The target is the bacterial septation protein SpoVG.

Target sequence: MQITEVKVLPVNGDERLKAFVSIKLDACFVVRDMKIIQGNNGLFVAMPAKKMKDGTYRDLIHPLDQQTREMVEGLVLDEYKKVTSENVKKFSVVEGTQSKHVATV

Starting nanobody, numbered sequentially along its chain: QVQLVESGGGLVQAGGSLRLSCAASGFTVSDESMYWYRQAPGKEREWVAAILVTGGIPEYADSVKGRFTISRDNAKNTVYLQMNSLKPEDTAVYYCYVFLDSDYWGQGTQVTVSA

All structures here are computed, and every gain, loss or tie in binding is a prediction, not a measurement.

## Proline and isoleucine

What does T54P/Y97I do? The modelled interface deteriorates. In CDR2, Thr54 hydrogen-bonds to the target's Asp33 and rests against its Leu60, whereas proline, with no hydroxyl or backbone NH, keeps no steady contact. In CDR3, Ile97 only grazes the target's Leu9, which Tyr97 packs against, and the pose shifts.

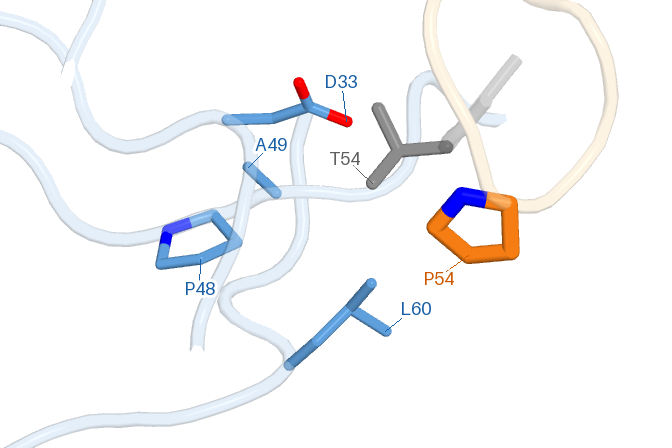
T54P near the target's Asp33 and Leu60, with the old side chain gray, the new one orange and target residues blue. Here and below, any dashes link polar atoms that lie close in one sampled model; a bond that most other predictions lack is treated as absent in the text.

## Arginine and alanine

How does S33R/F99A fare? It ranks far worse. In the parent sequence, Ser33 of CDR1 hydrogen-bonds to the target's Asp33, and Phe99 of CDR3 lies against its Lys7. The variant cannot be placed reliably, so crowding by arginine and loss of the ring are only possible explanations.

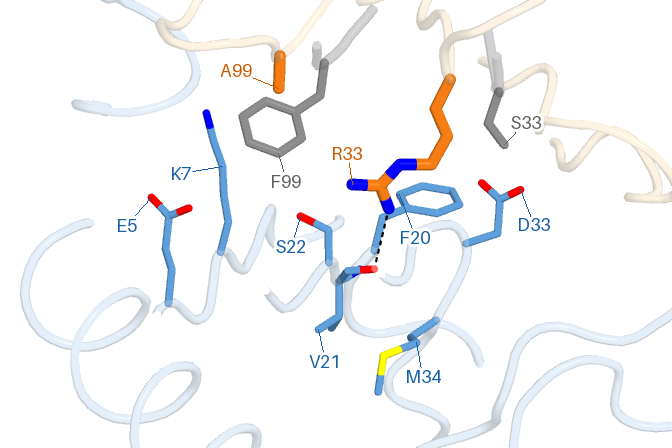
S33R/F99A with the target's Lys7, Phe20 and Asp33.

## Two tyrosines

Does Y35L/Y97W help? No, this variant ranks worse. Tyr35 in CDR1 touches the target's Leu9 and Phe20, but the smaller leucine reaches only Phe20. Trp97 retains the Leu9 contact. Reduced hydrophobic coverage may contribute, though the binder's Lys65 also loses its salt bridge to the target's Asp14.

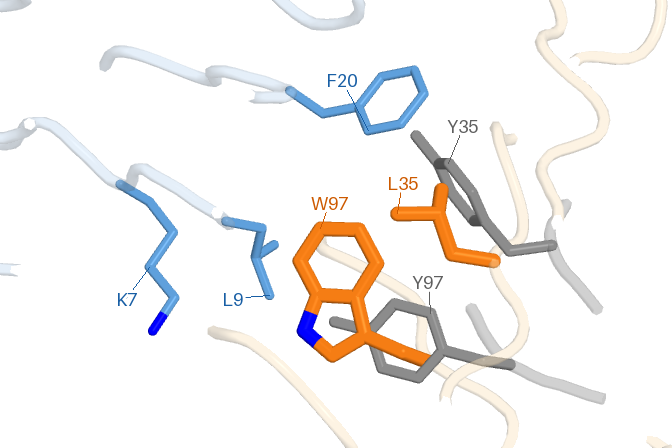
Y35L/Y97W beside the target's Leu9 and Phe20.

## Two acids

What follows from V53D/F99E? The modelled interface deteriorates sharply, leaving no trustworthy pose. Val53 in CDR2 makes a backbone hydrogen bond to the target's Asp33, where another acid could be repelled. Glu99 removes the ring that lay against the target's Lys7. Either edit could be responsible.

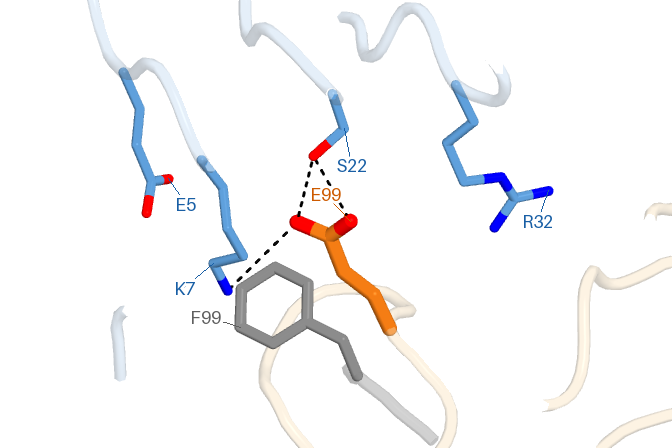
F99E with the target's Glu5, Lys7 and Arg32.

## Threonine and tyrosine

What about D31T/F99Y? The ranking is essentially unchanged. Thr31 in CDR1 loses the backbone hydrogen bond Asp31 made to the target's Arg32. Tyr99 keeps the packing on the target's Lys7, touches Ser22 and hydrogen-bonds to Glu5. Gain and loss may cancel, and the parent sequence stays.

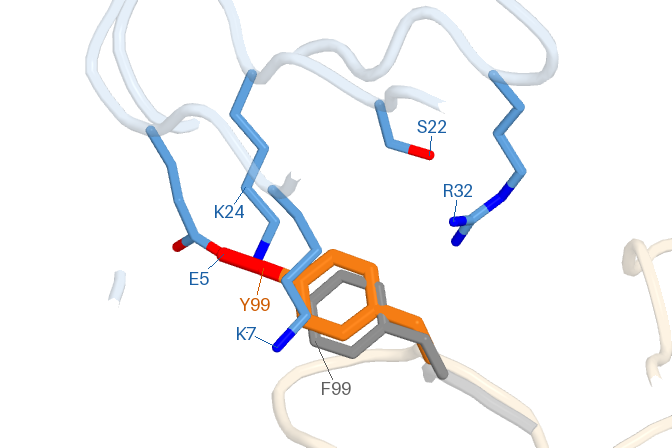
F99Y among the target's Glu5, Lys7 and Ser22.

## Glutamate and tyrosine

How does L52E/F99Y compare? The modelled interface improves, and this becomes the parent sequence. Leu52 in CDR2 packed against the target's Phe20 and Asp33. In a shifted pose, Glu52 gives up Phe20 and forms a salt bridge with the target's Lys35, despite lying near the like-charged Asp33. Tyr99 again bonds to the target's Glu5 and adds a backbone hydrogen bond with Arg32. Both edits plausibly contribute.

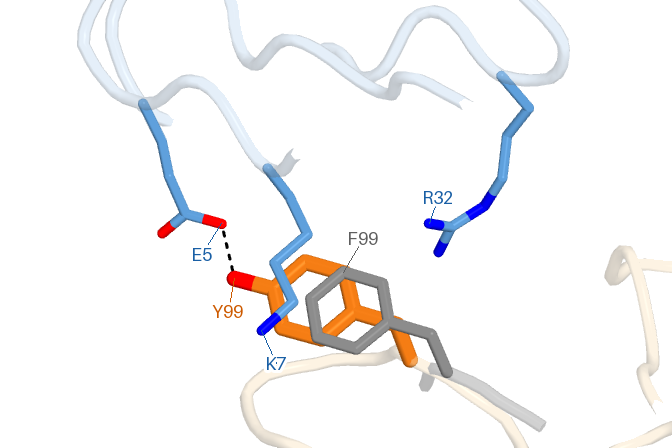
F99Y with the target's Glu5, Lys7 and Arg32.

## A shorter acid and a plain ring

Where does E59D/Y97F land? It ranks worse. Asp59 in CDR2 keeps the contact with the target's Phe20 and gains a salt bridge to Lys35, while Phe97 still meets Leu9. These contacts do not explain the decline, although the pose moves and the binder's Thr54 leaves the target's Pro48.

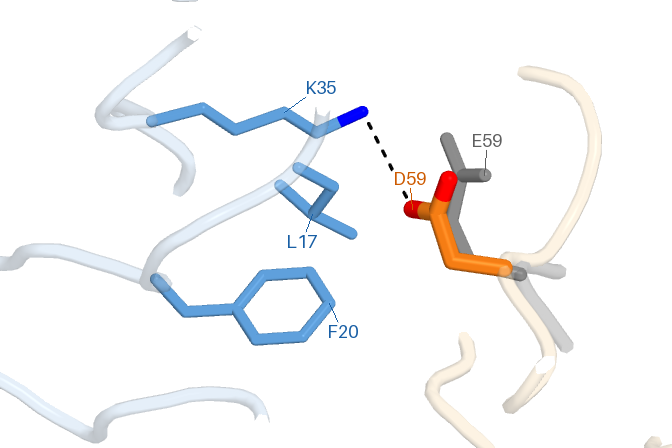
E59D near the target's Phe20 and Lys35.

## Neighbors in CDR2

What comes of I57E/P58L? This variant ranks better, and both edits carry forward. Ile57 hardly reached the target's Lys51, whereas Glu57 hydrogen-bonds to its backbone. Neither proline nor leucine at 58 makes steady contact, so any effect there is probably indirect. The pose shifts, bringing the binder's Thr54 against the target's Leu60.

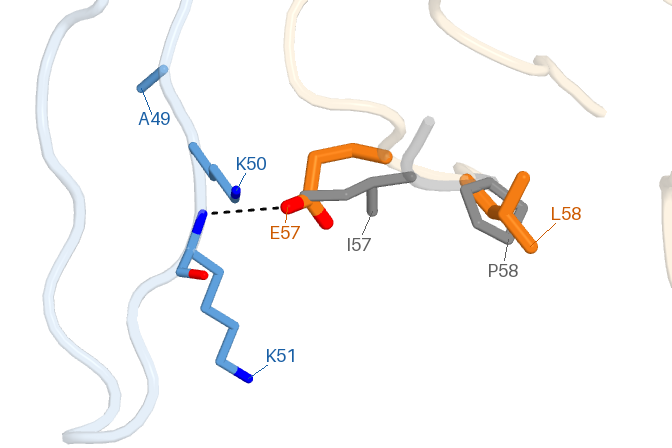
I57E/P58L beside the target's Lys50 and Lys51.

## Lysine and glutamate

Is V53K/D103E favored? No, the modelled interface deteriorates greatly. Val53 packs against the target's Arg32 and bonds to Asp33 through its backbone. Lys53 does neither, perhaps because a long, positive side chain sits poorly beside arginine. Glu103 in CDR3 preserves the salt bridge to the target's Lys7, but the binder's Glu57 and Glu59 lose contacts as the pose changes.

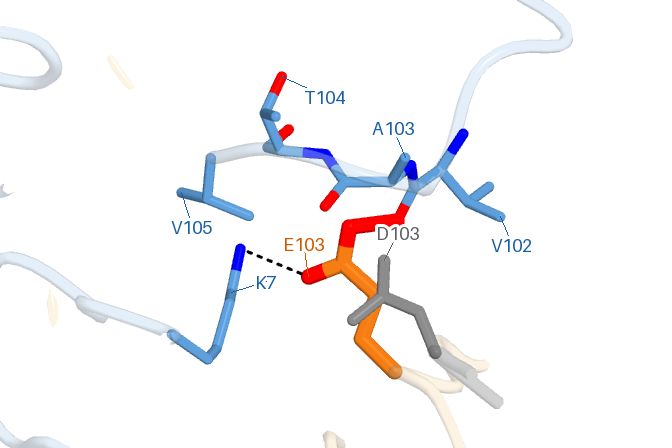
D103E with the target's Lys7.

## Two arginines

How does A50R/E59R rank? Far worse than the parent sequence. Arg50 in CDR2 keeps alanine's contact with the target's Phe20 and gains a salt bridge to Asp33. However, Arg59 forfeits glutamate's salt bridge to the target's Lys35, and both arginines sit near that lysine. Repulsion probably outweighs the new pairing.

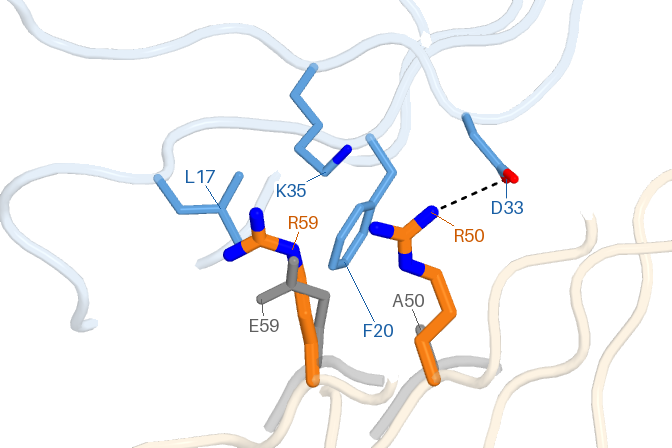
A50R/E59R around the target's Phe20, Asp33 and Lys35.

## Asparagine and arginine

What happens with V53N/T54R? The modelled interface deteriorates markedly. Asn53 loses valine's packing on the target's Arg32 and only brushes Asp33. Of threonine's contacts, Arg54 retains just the target's Leu60. Neither position now hydrogen-bonds to Asp33, suggesting that this loop needs a close fit more than an opposite charge.

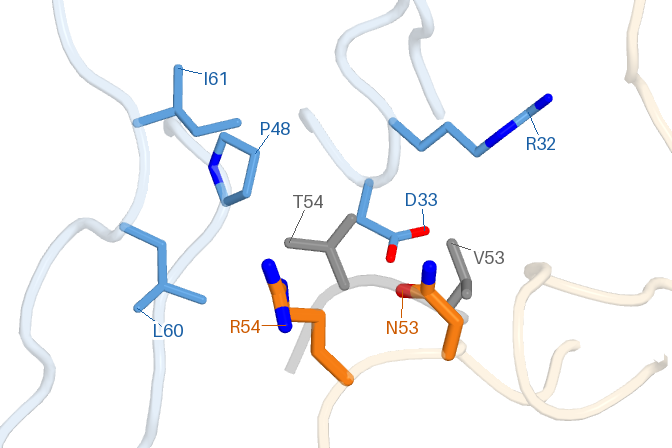
V53N/T54R near the target's Arg32, Asp33 and Leu60.

## Phenylalanine and serine

What is the effect of Y35F/Y97S? The variant ranks much worse. Phe35 still covers the target's Leu9 and Phe20, but little Ser97 makes no lasting contact. Uncovering Leu9 is a likely cost, and the binder's Glu59 also loses its salt bridge to the target's Lys35.

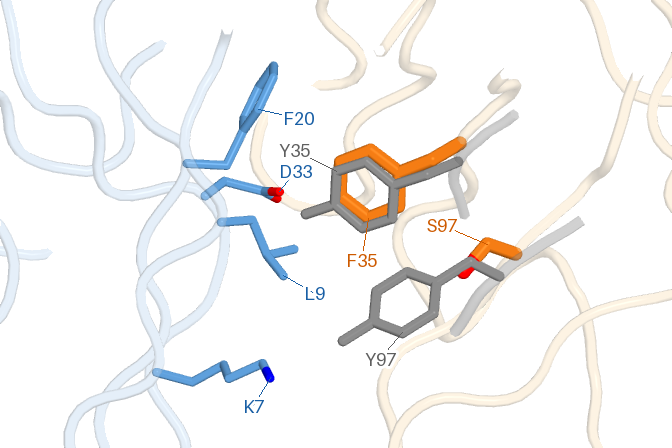
Y35F/Y97S by the target's Leu9 and Phe20.

## Positions 57 and 59

What does E57I/E59D bring? The modelled interface improves, giving a new parent sequence. The restored Ile57 trades the hydrogen bond to the target's Lys51 backbone for packing against its Lys50 and Tyr57. Asp59 keeps the Phe20 contact and Lys35 salt bridge, and the binder's Thr54 gains a hydrogen bond to the target's Arg32 backbone. E59D earlier ranked worse alongside Y97F, so that partner edit or the surrounding loop may matter.

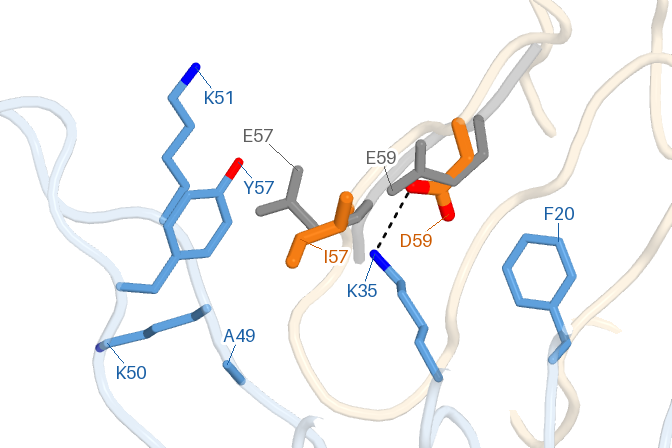
E57I/E59D with the target's Phe20, Lys35, Lys50 and Tyr57.

## An amide and a ring

How does E52N/G55Y turn out? It ranks far worse. Asn52 removes the like-charge pairing with the target's Asp33, but also the salt bridge to Lys35. Tyr55 packs against the target's Lys50 and Leu60, which glycine scarcely touched. Its bulk may displace the binder's Thr54, which loses the target's Arg32, Pro48 and Leu60.

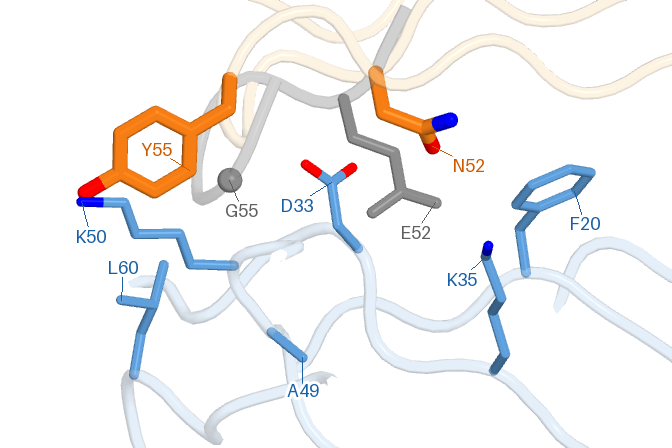
E52N/G55Y among the target's Asp33, Lys35, Lys50 and Leu60.

## Proline and phenylalanine

Where does V53P/Y99F leave the complex? The modelled interface deteriorates severely, with no dependable pose. Proline lacks the backbone NH that Val53 probably offers the target's Asp33, and Phe99 lacks the hydroxyl for bonding to its Glu5. Since the starting design docks with Phe99, proline is the likelier cause.

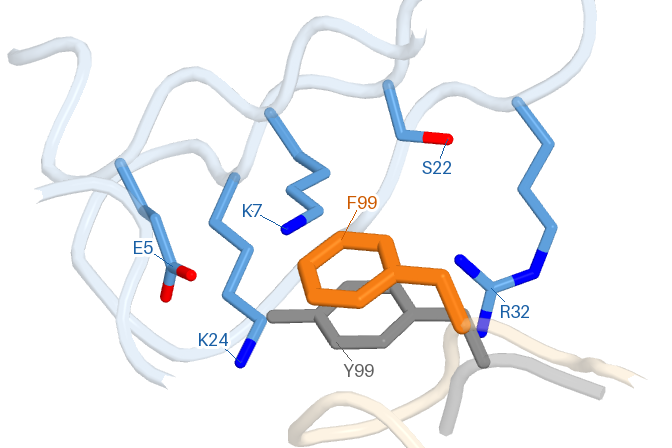
Y99F near the target's Glu5, Lys7 and Arg32.

## The CDR3 aspartates

What does D101Q/D103V change? The variant ranks far worse. Position 101 makes only glancing contact with the target's Lys24 as either residue. Val103 cannot replace aspartate's salt bridge to the target's Lys7, which is probably the larger loss.

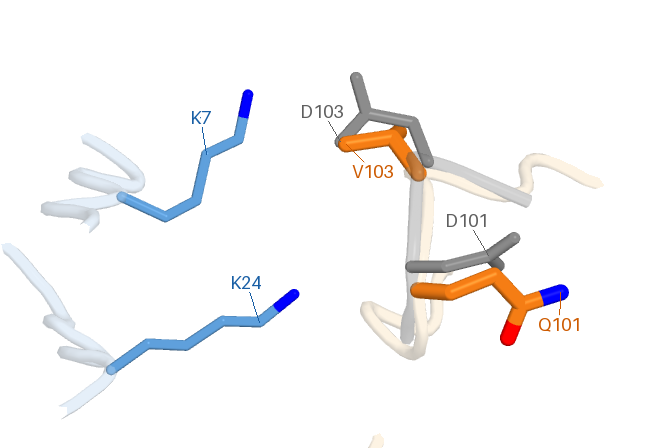
D101Q/D103V with the target's Lys7 and Lys24.

## What the predictions favor

The best design carries L52E/P58L/E59D/F99Y. It ranks far better than the start, and its interface is predicted with confidence.

Its sequence: QVQLVESGGGLVQAGGSLRLSCAASGFTVSDESMYWYRQAPGKEREWVAAIEVTGGILDYADSVKGRFTISRDNAKNTVYLQMNSLKPEDTAVYYCYVYLDSDYWGQGTQVTVSA

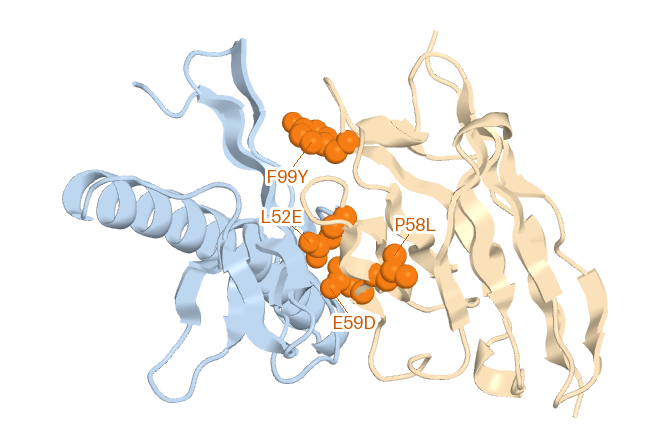
The whole final complex, with the target pale blue, the binder pale orange and side chains that differ from the start as orange spheres.

The predictions favor aromatic cover for the target's Leu9, Val11, Leu17 and Phe20, supplied by the binder's Tyr35, Trp47 and Tyr97, with a small Ala50 alongside. They favor acids facing the target's basic residues: Glu52 and Asp59 at Lys35, Asp103 at Lys7, and Glu32 at Arg32.

Around the target's Arg32 and Asp33, the binder's compact Ser33, Val53 and Thr54 provide hydrogen bonds. Its Ile57 adds hydrophobic packing, and its Tyr99 combines a ring against the target's Lys7 with a hydroxyl for Glu5.

Because edits come in pairs, individual blame is uncertain. Still, the predictions argue against proline or charged residues at binder positions 53 and 54, bulk at 55, non-aromatic residues at 35 and 97, an uncharged 103, and positive charge near the target's Lys35.